# Tuning a nanobody against a Paramecium TLDc domain-containing protein

Target sequence: MYLGSRDGLKAEYFWNKVNNKDNLLMVFKSKSGSIFGAYSPCKWDYSGSANKQDDTLSSFIFSQTHDQIYNLKENNKNQAIHCHINRGPSYGNYNDININGDFTDGYSELGCDYQFDRNNNKNYKTHLYGQEKPEIQECVIYQIQFN

Starting nanobody: QVQLQESGGGLVQPGSSLRLSCAASGFTFSYFFMHWVRQAPGKGPEWVSIINHNGIRTNYATSVKGRFSISRDNPSKTLYLQMNSLRPEDSAVYYCARFTPLSLILSGGEVDSKYRGQGTQVTVSS

Predicted complex (target, then binder):
């Protein structure tokens, strides 16, 4: 449904494709070569409340590069995704994955709303992207059909 | 390293039921979505069903919806597929697979062999 190189790596083009869509799987490639992404059943909707709740706890962040999955914390189900028209895709309360509207700037504090062992992995700010800034080279979004 | 062992297949008559099991080890079972795929002789692989990590969300291929039921027991690290109202076209080798995000993109049931078991044969014949 969305391909960044085709549709444009900007918030405007992103939201034109994903607004009011749910059950999205997003796959990103950063400039470092890291491949990561996330899934949420939540509806992406930049109107109303910015934080979306996932009662099923089926939201996750993943790293293809590290072959790891980071599930939404049970106590943080009300912060599965964060929707703002001027931002790119954000997971958690814009902490775990924070991609700005230009798809180059942002940050990651993996472990805030999604499970990640920060005590044994001090590099939580660079773990997903392979660097501190996302600098997204490609973004592919699929709509998944769950029951 | 991922290890998956399917069991419960067999030869049955049309209309019968079978319950497949899959024992998992070598990864944190409760962290991963799981799925079943099947492959009939001379055909490509076919995606059958998926279940999320906590078992609340499931989905099925149109060809099996209403007849098959996927479930999991995370304490015992076991995935199940209950197959009811079996038909001859359900005959295949059934594979249990650890979900990777790319497997949803492929949609054709292709799974890297390091993330699936060796399969269990189901044959439905009168």
């Amino acid at each position: 449904m969305y391909l960044g190189s085709r549709d444009g790596l900007k918030a405007e083009y992103f939201w034109n494709k994903v607004n009011n869509k749910d059950n999205l799987l997003m796959v990103f490639k950063s400039k470092s070569g890291s491949i990561f992404g996330a899934y949420s059943p939540c509806k992406w909707d930049y109107s109303g409340s910015a934080n979306k709740q996932d009662d099923t706890l089926s939201s996750f962040i993943f790293s293809q590069t590290h072959d790891q999955i980071y599930n939404l914390k049970e106590n943080n189900k009300n912060q599965a995704i964060h929707c703002h028209i001027n931002r790119g895709p954000s997971y958690g309360n814009y902490n775990d994955i924070n991609i700005n509207g230009d798809f180059t700037d942002g940050y990651s504090e993996l472990g805030c709303d999604y499970q990640f062992d920060r005590n044994n992995n001090k590099n939580y700010k660079t773990h997903l992207y392979g660097q501190e800034k996302p600098e997204i080279q490609e973004c592919v979004i699929y709509q998944i059909q769950f029951n | 390293q991922v290890q998956l062992q399917e069991s419960g297949g067999g030869l049955v008559q049309p209309g019968s039921s079978l319950r497949l099991s899959c024992a998992a080890s070598g990864f944190t079972f409760s962290y991963f979505f799981m799925h079943w795929v099947r492959q009939a002789p001379g055909k490509g692989p076919e995606w059958v069903s998926i279940i999320n990590h906590n078992g609340i969300r499931t989905n099925y291929a149109t060809s099996v919806k209403g007849r098959f039921s996927i479930s999991r027991d995370n304490p015992s690290k076991t995935l199940y597929l209950q197959m009811n109202s079996l038909r001859p076209e359900d005959s295949a080798v059934y594979y249990c697979a650890r979900f990777t995000p790319l497997s949803l993109i492929l949609s054709g049931g292709e799974v890297d062999s390091k993330y699936r078991g060796q399969g269990t044969q189901v044959t439905v014949s009168s």

The site lies mostly on the target's strands, where Y39, F60, F62, L25 and I144 offer an aromatic and aliphatic surface, joined by F146 from a loop. Polar target residues include N23, S58, Q64 and the acidic D67. The nanobody engages the site with all three of its binding loops (CDRs).

Numbering runs sequentially along each chain and follows no antibody scheme. Each trial modifies the incumbent, the best design so far. However plausible, all structures and binding effects here are predictions, not measurements.

## Trial 1: P101->L/I105->G

This CDR3 pair is predicted to destabilize the complex severely. In the starting design, P101 rests on target F62 and I105 on target Y142. The variant cannot be placed reliably, so its contacts are unknown, and neither substitution can be blamed alone.

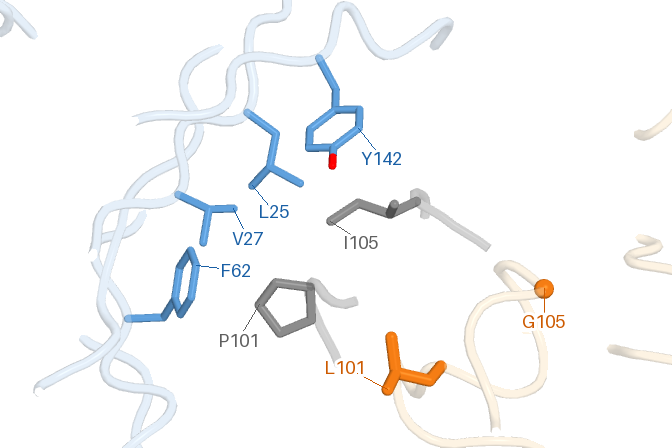
P101->L/I105->G overlaid on the earlier pose near target L25, V27, F62 and Y142, with old side chains gray, new ones orange and target residues blue. The close-ups each come from a single predicted structure, whose polar contacts are dashed; the text goes by what most predictions agree on, which may be fewer bonds.

## Trial 2: F33->W/P101->W

With tryptophans at 33 in CDR1 and 101 in CDR3, computed binding goes up, giving a new incumbent. W33 keeps phenylalanine's contacts with target Y39, F60 and F146 and adds S58. W101 retains target F62, reaches V27 and hydrogen-bonds to Q64. The larger rings probably cover the surface more fully, though their separate contributions are unknown.

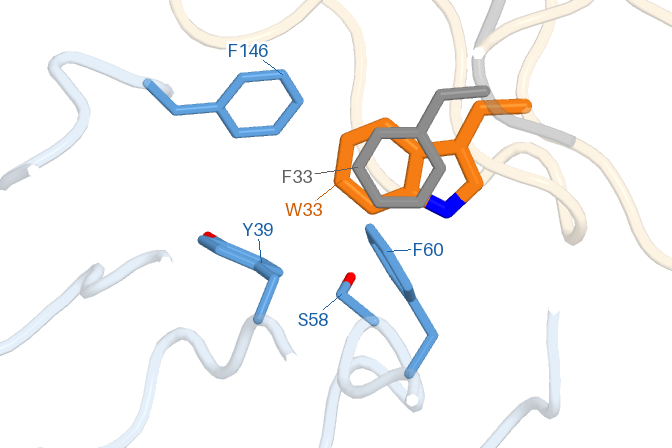
F33->W beside target Y39, S58, F60 and F146.

## Trial 3: L104->I

Isoleucine at this CDR3 position is expected to reduce affinity. Leucine touches target L25, Y39, F60 and I144, whereas its isomer keeps only I144. Branching nearer the backbone seems to put the bulk out of reach of the rest of the patch.

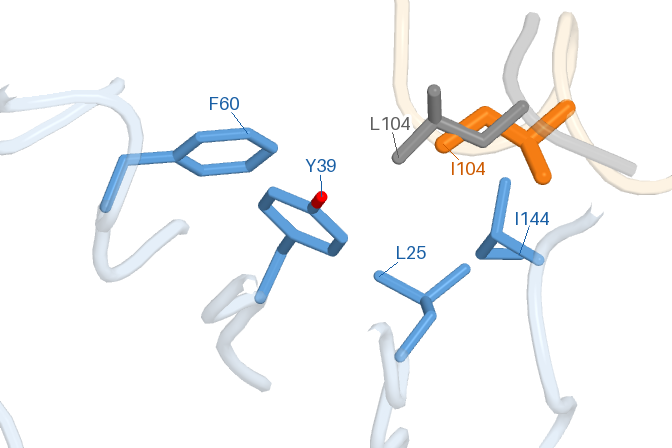
L104->I with target L25, Y39, F60 and I144.

## Trial 4: N52->V

The predicted effect of this CDR2 substitution is positive, and it is carried forward. Asparagine's hydrogen bond to target S58 gives way to valine packing against target F146. Burying a polar amide means stripping away its water, so a small nonpolar group may suit this spot better.

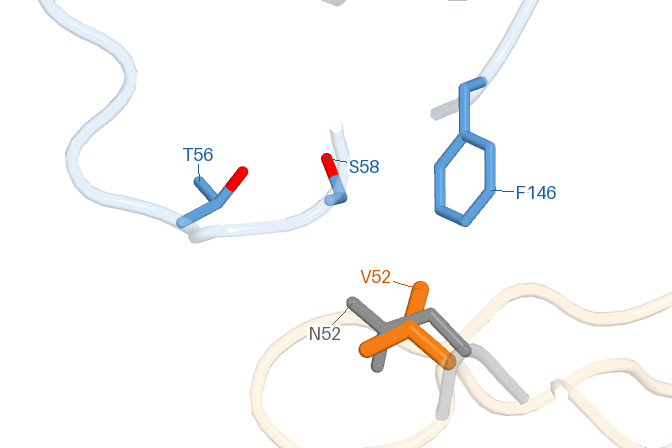
N52->V near target T56, S58 and F146.

## Trial 5: I50->F

Phenylalanine at 50 in CDR2 leaves computed binding about level, so I50 stays. Either residue leans on target F146. Binder L104 gains contact with that ring while W33 and V52 lose it, and nearby hydrogen bonds are reshuffled, suggesting that gains and losses cancel.

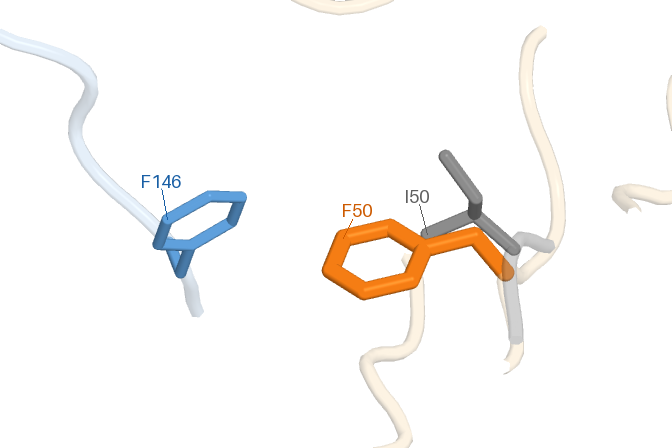
I50->F next to target F146.

## Trial 6: W33->Y/N59->V

Together, these CDR1 and CDR2 substitutions are inferior by the score. Y33 keeps target F60 and hydrogen-bonds to the S58 backbone, but gives up packing on Y39, S58 and F146. Binder position 59 touches target F146 either way, while binder N54 loses its bond to the target T56 backbone. Reduced aromatic coverage is a plausible cause, but the pairing leaves that open.

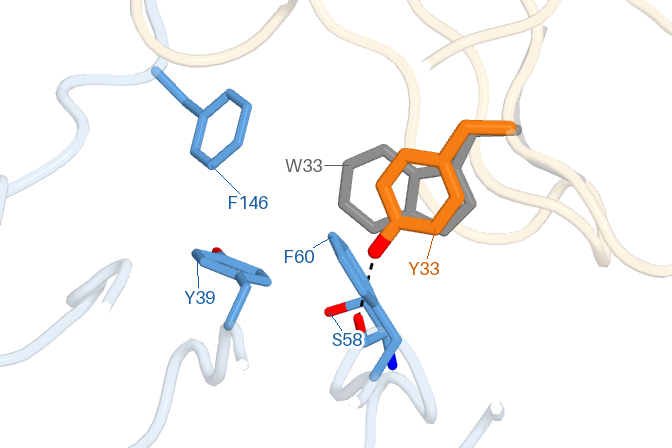
W33->Y among target Y39, S58, F60 and F146.

## Trial 7: Y31->K

Lysine at 31 in CDR1 has an essentially neutral predicted effect and is not kept. Both residues hydrogen-bond to target N71 through their backbone, which probably explains why the side chain matters little.

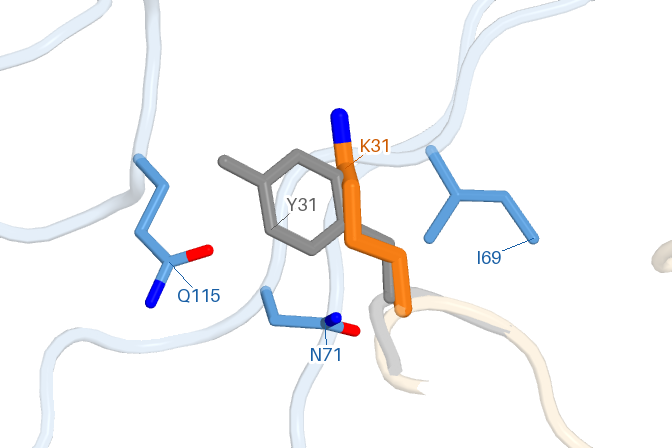
Y31->K near target I69, N71 and Q115.

## Trial 8: R57->L

Computed binding goes down when leucine replaces this CDR2 arginine. R57 hydrogen-bonds to target N23, Y39 and S58 while lying against T56 and F146. Leucine retains only the T56 contact, so the position appears to need a long side chain with a polar tip.

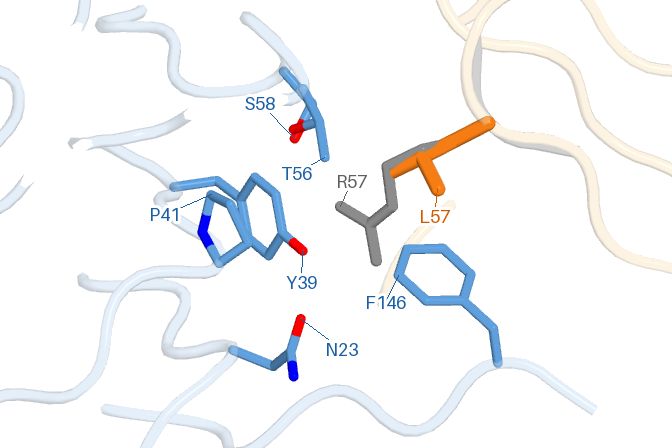
R57->L with target N23, Y39, P41, T56, S58 and F146.

## Trial 9: Y31->R

Arginine at 31 roughly ties with the incumbent by the score, and tyrosine remains. As with lysine, the backbone bond to target N71 persists, and the positive charge brings no evident benefit.

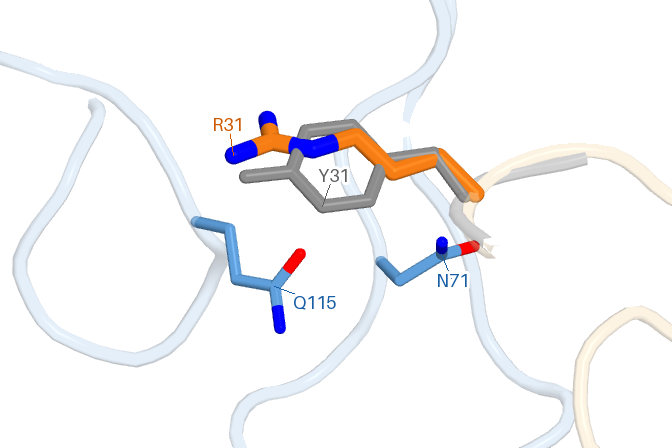
Y31->R beside target N71 and Q115.

## Trial 10: R57->L/Y115->K

Combining leucine at 57 with lysine at 115 in CDR3 is predicted to destabilize the complex. K115 turns tyrosine's hydrogen bond with target D67 into a salt bridge. L57 touches both target T56 and F146 this time, but again lacks arginine's hydrogen bonds, a loss the new charge pair may be unable to offset.

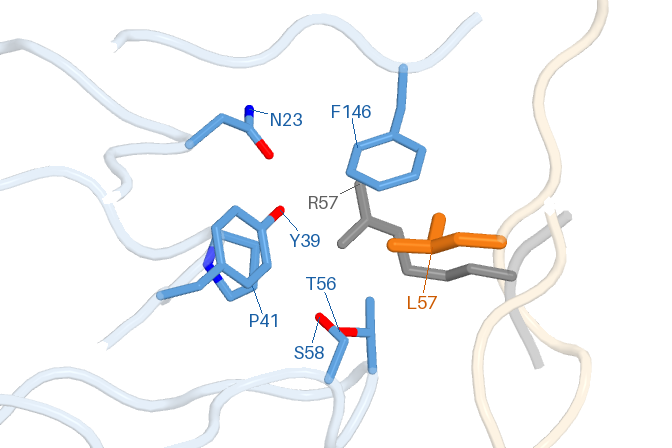
R57->L amid target N23, Y39, P41, T56, S58 and F146.

## Trial 11: I56->V

Trimming this CDR2 residue to valine makes little difference to expected affinity, and the incumbent stands. Isoleucine sits against target T56, whereas valine only grazes it, suggesting that this contact contributes little.

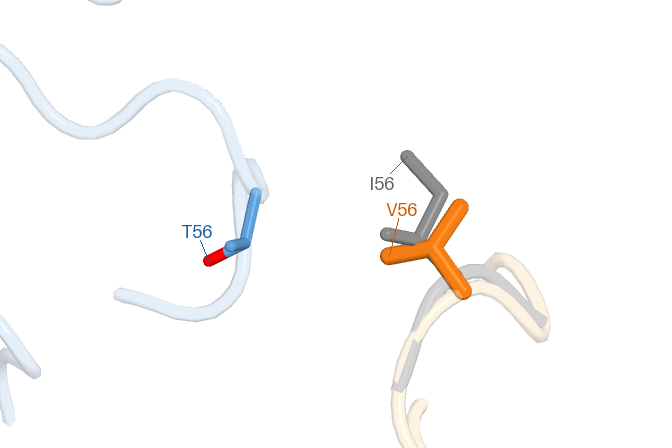
I56->V next to target T56.

## Trial 12: Y115->S

The predicted effect of serine at 115 is negative. Tyrosine's hydrogen bond to target D67 disappears, and the short serine finds no lasting partner. Binder R98 also loses its salt bridge to D67, so Y115 may help hold that pairing in place.

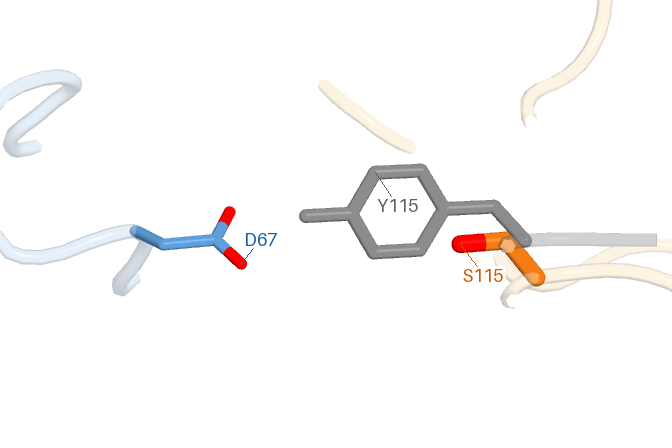
Y115->S near target D67.

## Trial 13: L104->W

Tryptophan at 104 is expected to enhance affinity, and this variant becomes the incumbent. The ring keeps target Y39 and I144, gives up L25 and F60, and gains F146. Meanwhile, binder W101 picks up target L25. Taken with the isoleucine result, this suggests that reach and breadth matter here beyond simple hydrophobicity.

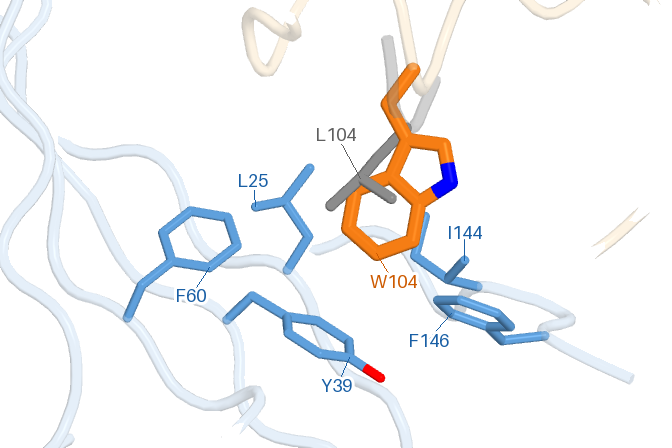
L104->W with target L25, Y39, F60, I144 and F146.

## Trial 14: R98->T

With threonine at 98 in CDR3, computed binding goes down sharply. Arginine's salt bridge to target D67 is gone, and threonine makes no stable contact with the target. Binder W33 and R57 also lose contact with target S58, hinting that the charge pair helps seat the other loops.

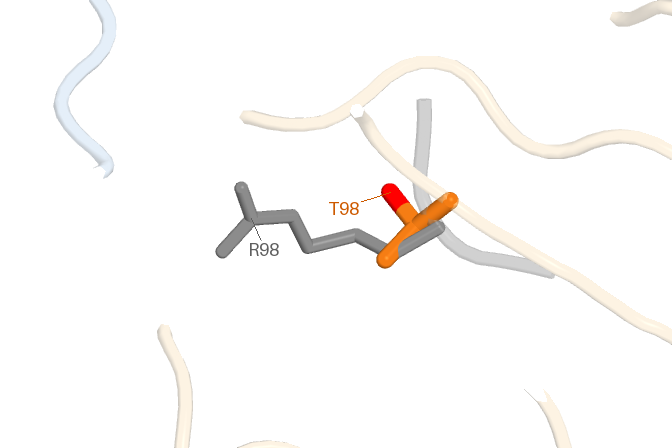
R98->T, with the old binder overlaid on the new pose.

## Trial 15: Y31->R

Tried again with W104 in place, arginine at 31 leaves predicted affinity about the same and is not adopted. The hydrogen bond to target N71 once more comes from the backbone.

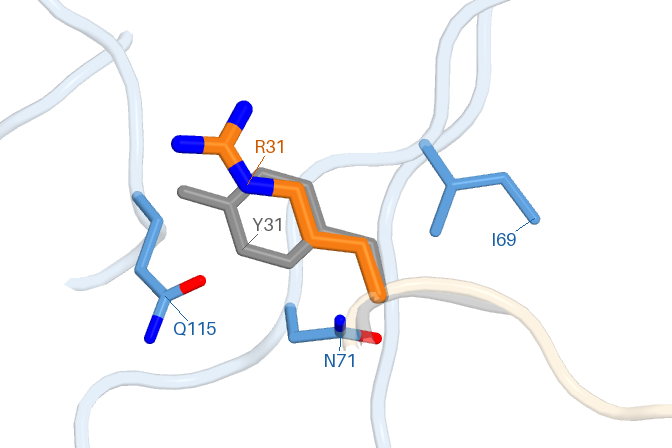
Y31->R near target I69, N71 and Q115.

## The resulting design

The best design carries F33->W/N52->V/P101->W/L104->W. It is far superior to the start by the score, and its interface is modelled with confidence.

Final sequence: QVQLQESGGGLVQPGSSLRLSCAASGFTFSYFWMHWVRQAPGKGPEWVSIIVHNGIRTNYATSVKGRFSISRDNPSKTLYLQMNSLRPEDSAVYYCARFTWLSWILSGGEVDSKYRGQGTQVTVSS

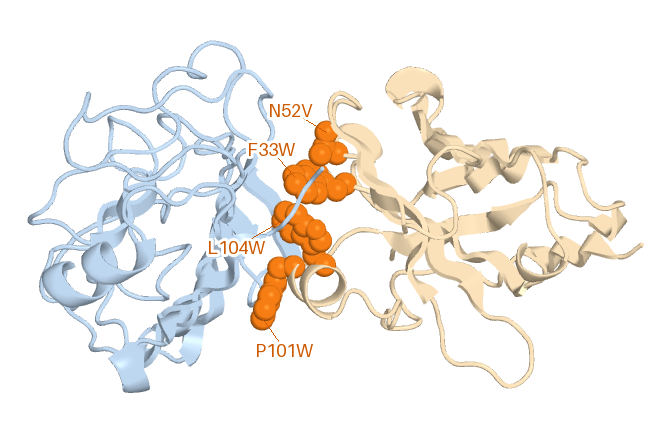
The final complex, with the target pale blue, the binder pale orange and substituted side chains as orange spheres.

## What this target wants

The predictions favor broad aromatic side chains over the target's hydrophobic surface. Binder W33 and W104 share target Y39 and F146, while W101 covers target L25, V27 and F62 and bonds to Q64. The evidence for W33 and W101 is joint. At binder position 52, nonpolar valine is preferred to asparagine.

They also favor keeping long polar anchors: binder R57 for target N23, Y39 and S58, and binder R98 and Y115 for target D67. Positions 31, 50 and 56 tolerate the substitutions tried, without gain.

The models argue against shortening those anchors, placing isoleucine at 104, or making the W33->Y/N59->V pair. The largest predicted losses come from R98->T and P101->L/I105->G.